The target is bacterial 50S ribosomal protein L29: MIFGFFGKKREQQREERERLRQELTVEKEALSIELELLEKKLNFELESKENDRTTTLSRYPRRIVELRIQIDRIERKLKSLDES

The starting minibinder is: SFKERLIALLSEPKKQKILVDQIVIALEIFKKYVGPGDRIVADEIIEFGENVLKNGGATGEEVYNEIMKLADKFPSKRAKEIFMNALKRLVAFN

In silico complex, binder last:
């Protein structure tokens, strides 16, 4: 009786951890999609002699750094969830 | 709101072209994260987006409604969540 009560509590904690892992993974993947897209656009503009895309060159490097920082934070959280 | 912002971007011809091009590229990348059934839906959205880029003349609401209709076809709830999150990030960027 009491032993089953403790097992149910442990299962709920495991389920919450798995839900958080899934949410973090979805967020990381969406950030990774945006990051890859911006890197492709930046490389394209650096390889061309374009004039009408200078605004992109001023915004994309900053956003790329921000995305890398956010992805790193999520990876650290995911690693923490795996170690506990 | 996200819907209002997305339709507003899609309602200006120049911004529609920019955002739809971004969505198409994002979906090509997206395929690396999802399964075969989800990739089929991604390809349907890509084909629609490429049609919008080629033909023009679509209203912002027409583009929005078709993208959301197609996104409802994702077999995986997870795939739809990734797509919607990525789309919101593109809207915020623009």
């Amino acid at each position: 009786m009491i032993f089953g009560f403790f097992g149910k509590k442990r299962e709920q904690q495991r389920e919450e951890r798995e839900r958080l892992r899934q949410e973090l993974t979805v967020e990381k993947e969406a950030l990774s999609i945006e990051l890859e897209l911006l890197e492709k656009k930046l490389n394209f503009e650096l390889e061309s002699k374009e004039n009408d895309r200078t605004t992109t060159l001023s915004r994309y490097p900053r956003r790329i750094v921000e995305l890398r920082i956010q992805i790193d934070r999520i990876e650290r959280k995911l690693k923490s969830l795996d170690e506990s | 709101s996200f819907k209002e912002r997305l339709i507003a971007l899609l309602s200006e011809p120049k911004k529609q072209k920019i955002l739809v091009d971004q969505i198409v590229i994002a979906l090509e990348i997206f395929k690396k994260y999802v399964g075969p059934g989800d990739r089929i839906v991604a390809d349907e959205i890509i084909e629609f987006g490429e049609n919008v880029l080629k033909n023009g003349g679509a209203t912002g609401e027409e583009v929005y409604n078709e993208i959301m209709k197609l996104a409802d076809k994702f077999p995986s709830k997870r795939a739809k969540e990734i797509f919607m999150n990525a789309l919101k990030r593109l809207v915020a960027f623009n």

All structures and binding outcomes here are computed predictions, not measurements.

Problem: Binder E81 only grazes target V26. Should we expect E81N to boost binding?

Solution: Yes, a boost is predicted, and E81N enters the working design. N81 also just grazes V26, so contacts don't explain the gain. Shedding a negative charge near the target's glutamates may help.

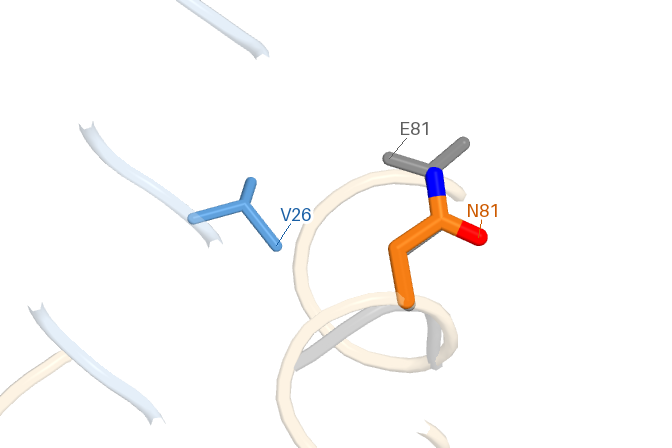
E81N beside target V26, with the old side chain gray, the new one orange and target residues blue. Dashes in these pictures mark polar contacts in a single prediction; only those that persist from model to model count as bonds in the text.

Problem: Binder I82 rests against target V26 and E29. Does I82L impair predicted binding?

Solution: Not at all; it's enhanced, and the change stays. L82 keeps both contacts and adds target A30 and I33. Leucine branches farther from the backbone than isoleucine, which probably fits this stretch of target helix better.

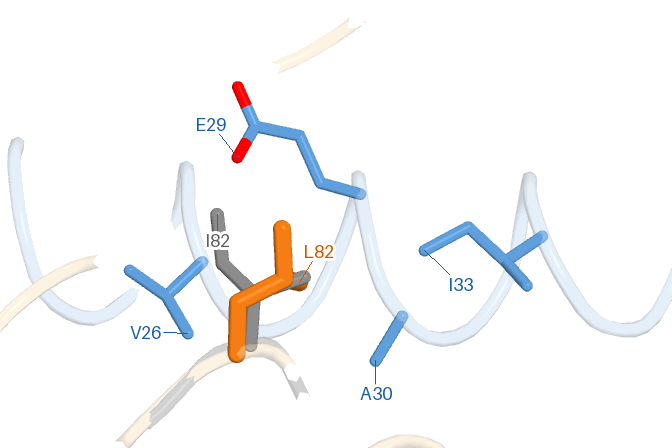
I82L with target V26, E29, A30 and I33.

Problem: Binder L82 covers target V26, E29, A30 and I33, while binder F93 meets target L38, R59, Y60 and R63, with a backbone hydrogen bond to R59. Is L82V plus F93E a gain, a loss or neutral?

Solution: A predicted loss, so neither is kept. V82 falls short of target A30 and I33. E93 trades the ring's contacts for a salt bridge to target R63, but sits against the like-charged target E34. Either change could be responsible.

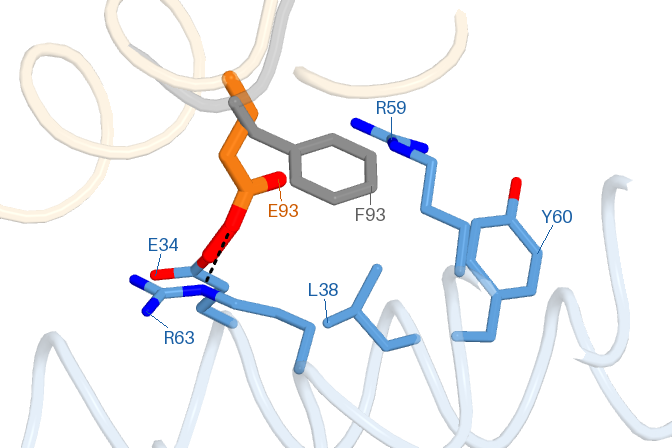
F93E with target E34, L38, R59, Y60 and R63.

Problem: Binder Y33 lies against target E29 and I33. Should we expect Y33H to boost binding?

Solution: No, expect a steep decline. H33 touches the same residues, so its partners alone don't explain the drop. The smaller, more polar ring may cover them less well.

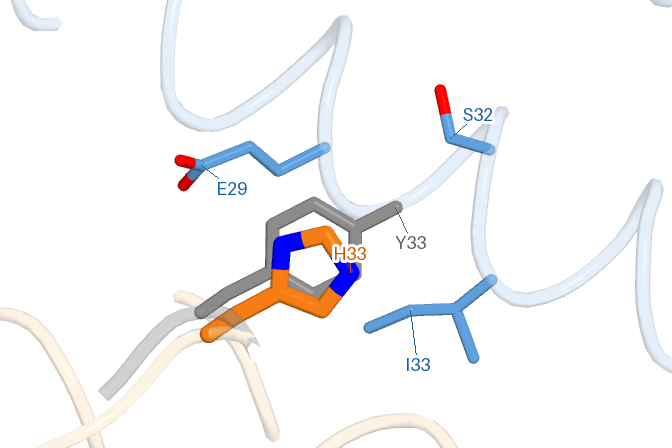
Y33H with target E29, S32 and I33.

Problem: Binder I29 nestles among target I33, E36, L37 and K40. Is predicted binding impaired by I29D?

Solution: Yes, severely, and the binder can no longer be placed with confidence. Aspartate probably puts a charge into a greasy patch, next to the already negative target E36.

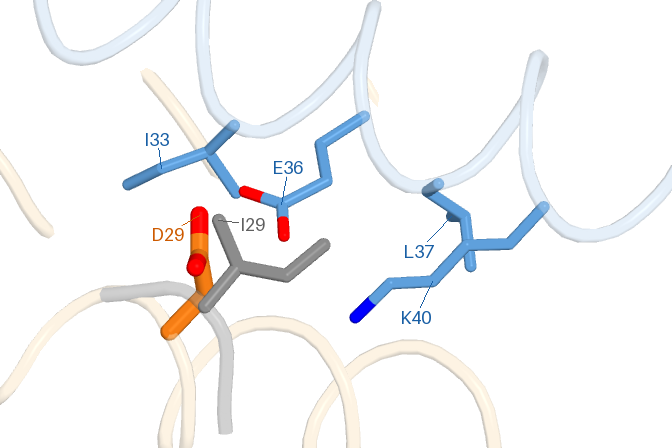
I29D with target I33, E36, L37 and K40.

Problem: Binder R78 forms a salt bridge with target E29. Is R78K a gain, a loss or neutral?

Solution: A predicted loss, although K78 keeps the bridge and touches target V26. Charge alone seems insufficient: arginine's broad, flat tip may offer better hydrogen-bond geometry.

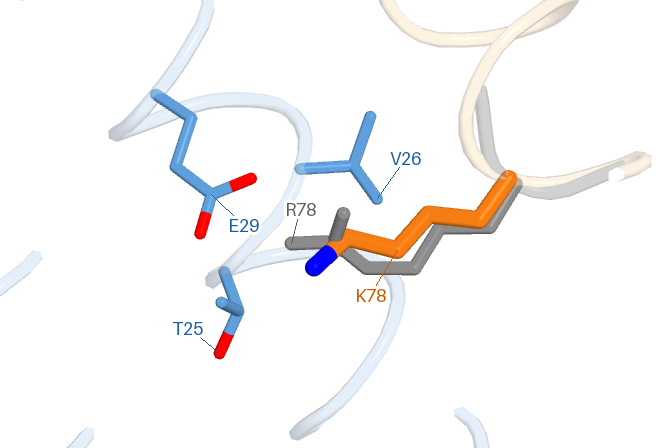
R78K with target T25, V26 and E29.

Problem: Binder F2 has no lasting target contact, and binder N81 skims target V26. Should we expect F2L plus N81K to boost binding?

Solution: No, expect little change. K81 leans more fully on V26 without evident benefit, and the working design keeps F2 and N81.

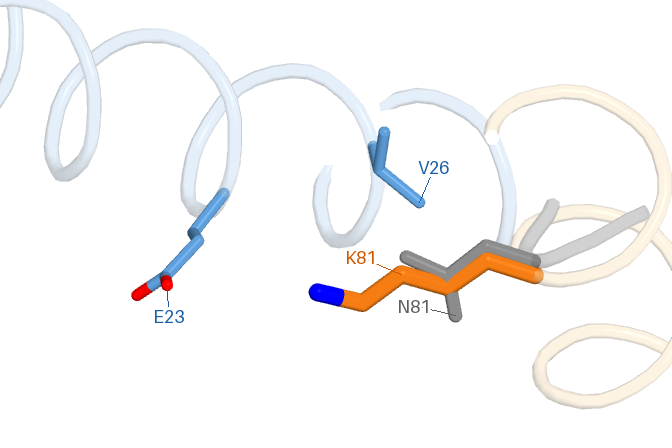
N81K with target E23 and V26.

Problem: Binder R89 touches target A30 and L31 and forms a salt bridge with target E34, but lies near the positive target R63. Does R89F impair predicted binding?

Solution: No, it's preserved, though the change isn't adopted. F89 still touches A30 and L31. Losing the bridge and relieving the repulsion may roughly cancel.

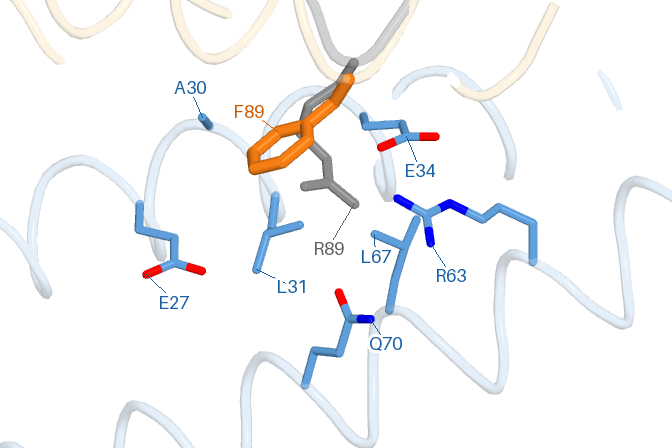
R89F with nearby target residues, including A30, L31, E34 and R63.

Problem: This round returns to binder R78 and its bridge to target E29. Is R78S a gain, a loss or neutral?

Solution: A large predicted loss, with no reliable model of the complex. Serine is short and uncharged, so it presumably gives up the bridge that even lysine retains.

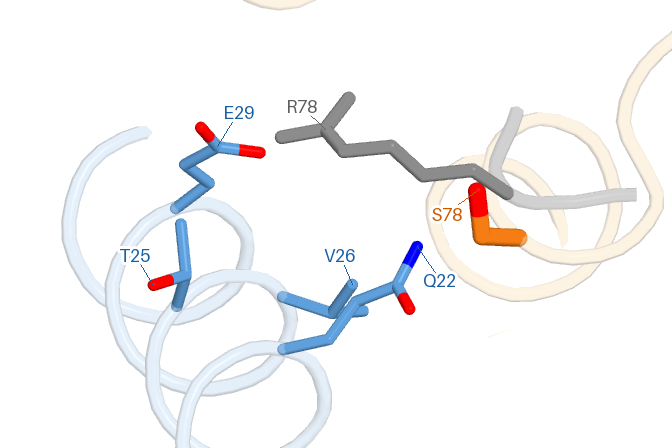
R78S with target Q22, T25, V26 and E29.

Problem: Binder F2, in the first helix, makes no consistent contact with the target. Should we expect F2L alone to boost binding?

Solution: No, expect about the same. L2 doesn't engage the target either. The contact between binder A86 and target I33 disappears here, as in several earlier rounds, so its loss probably says little about outcomes.

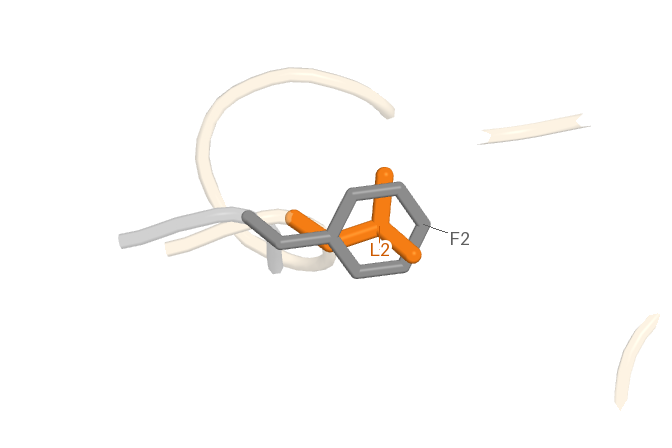
F2L, with no target residue near enough to draw.

Problem: Binder A86 touches target I33, while binder R89 contacts target A30, L31 and E34, near target R63. Is predicted binding impaired by A86V plus R89N?

Solution: Not at all; it's enhanced, and both join the working design. V86 reaches target A30 as well as I33, while N89 only brushes target A30, L31 and E34. Fuller hydrophobic packing, less repulsion from R63, or both could explain it, as neither change is tested alone.

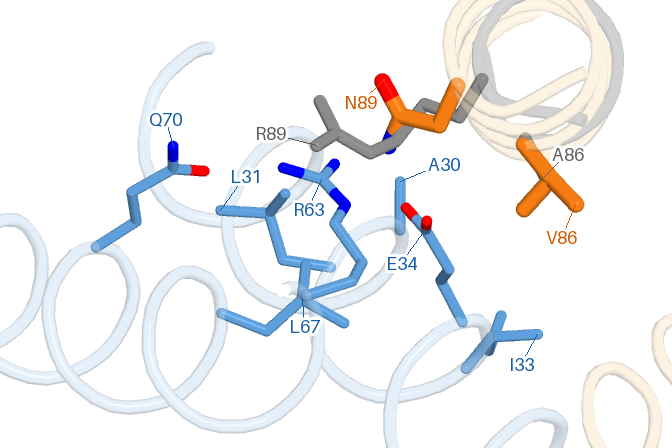
A86V and R89N with nearby target residues, including A30, L31, I33, E34 and R63.

Problem: Binder L82 and V86 share target A30 and I33, and L82 also meets target V26 and E29. Is L82H plus V86L a gain, a loss or neutral?

Solution: A large predicted loss, leaving the binder's placement uncertain. Histidine may be too polar for this patch, or leucine too bulky at binder position 86; this round can't separate them.

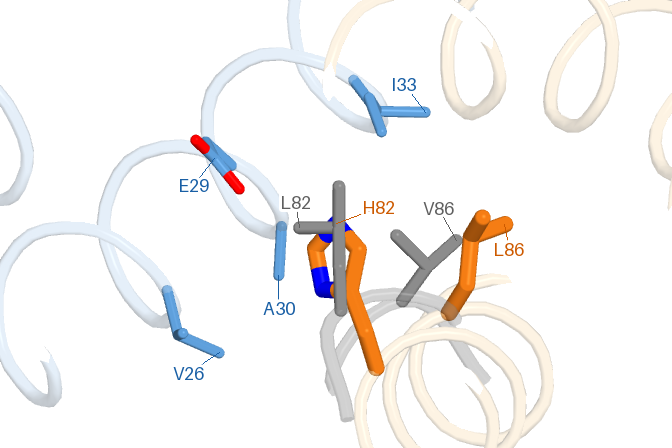
L82H and V86L with target V26, E29, A30 and I33.

Problem: Binder A8, in the first helix, has no regular partner on the target. Should we expect A8S to boost binding?

Solution: No, expect essentially no change. The added hydroxyl finds no target partner either, and A8 stays.

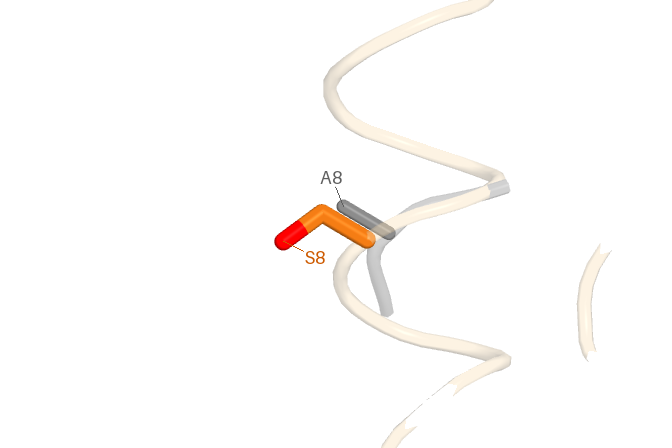
A8S, with no target residue close enough to show.

Problem: Binder L82 spans target V26, E29, A30 and I33. Does L82R impair predicted binding?

Solution: Yes, badly, and no convincing bound arrangement emerges. Although target E29 offers an opposite charge, the other neighbors are nonpolar and probably accommodate a long, charged side chain poorly.

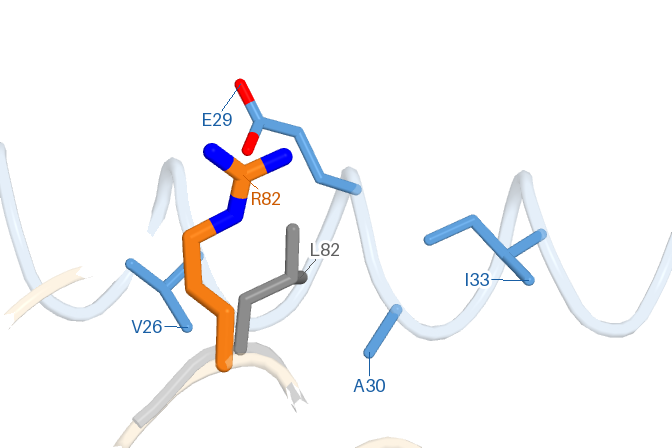
L82R laid onto the working design's pose, with target V26, E29, A30 and I33.

Problem: Starting again from binder L82 and those same contacts, is L82A a gain, a loss or neutral?

Solution: A large predicted loss, again without a trustworthy pose. Alanine is nonpolar but likely too small to fill leucine's space.

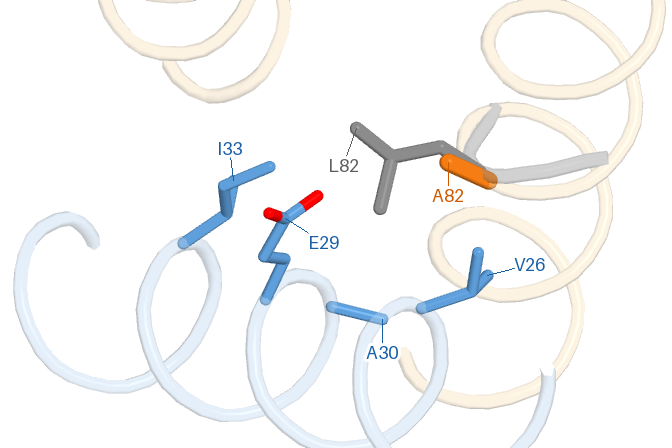
L82A laid onto the working design's pose, with target V26, E29, A30 and I33.

Problem: Binder A26 lightly touches target I33 and L37, as binder N81 does target V26. Should we expect A26T plus N81I to boost binding?

Solution: No, expect much the same, and neither is carried forward. T26 sits more snugly against target I33 and L37, while I81 still only grazes V26. Closer contact need not bring a benefit.

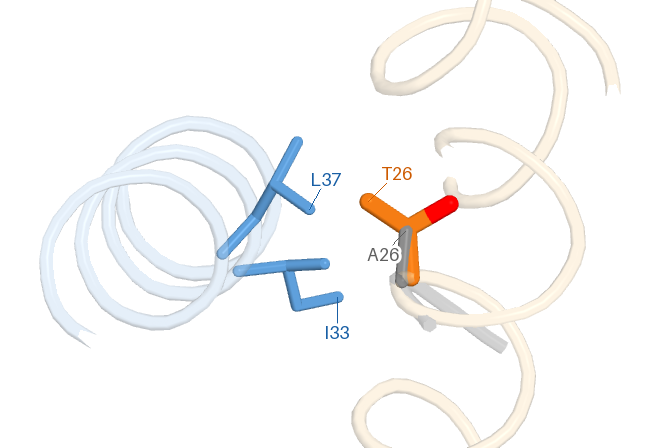
A26T with target I33 and L37.

Problem: Binder D21 makes a salt bridge with target K41. Is predicted binding impaired by D21E?

Solution: No, it's preserved. E21 forms the same bridge, probably because the flexible lysine adjusts to either length. The working design retains D21.

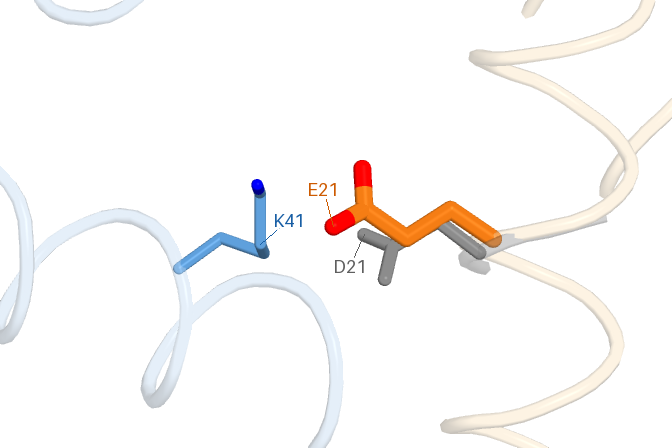
D21E with target K41.

The best design overall carries E81N, I82L, A86V and R89N. Its interface is modeled with confidence, and it is predicted to bind far better than the start: SFKERLIALLSEPKKQKILVDQIVIALEIFKKYVGPGDRIVADEIIEFGENVLKNGGATGEEVYNEIMKLADKFPSKRAKNLFMNVLKNLVAFN

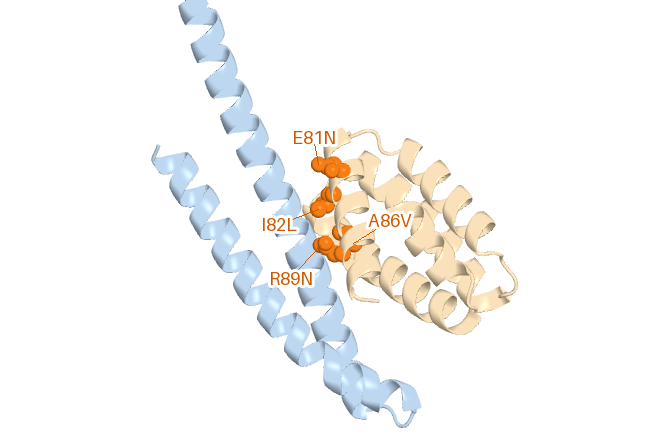
The final complex, with the target pale blue, the binder pale orange and side chains that differ from the start as orange spheres.

For this target, the predictions favor hydrophobic cover over the helical strip formed by its V26, A30, I33 and L37, supplied by the binder's second and fifth helices. Binder position 82 is particular about shape: leucine beats isoleucine, while alanine and arginine fare far worse. Binder I29 and Y33 also carry this surface, and do much better than aspartate and histidine, respectively. Valine at binder position 86 is favored together with asparagine at 89. The aromatic binder F93 extends the interface to target L38, R59, Y60 and R63, though its contribution is never isolated.

Around that core, the predictions favor arginine at binder position 78 to pair with target E29, while either acid at binder position 21 suits target K41. Binder K32 bridges to target E36 but goes untested, and binder position 81 appears tolerant once its glutamate is gone. The things to avoid are charges within the hydrophobic strip, smaller side chains at its main contacts, and assuming that a similar residue, such as lysine for arginine, will do the same job.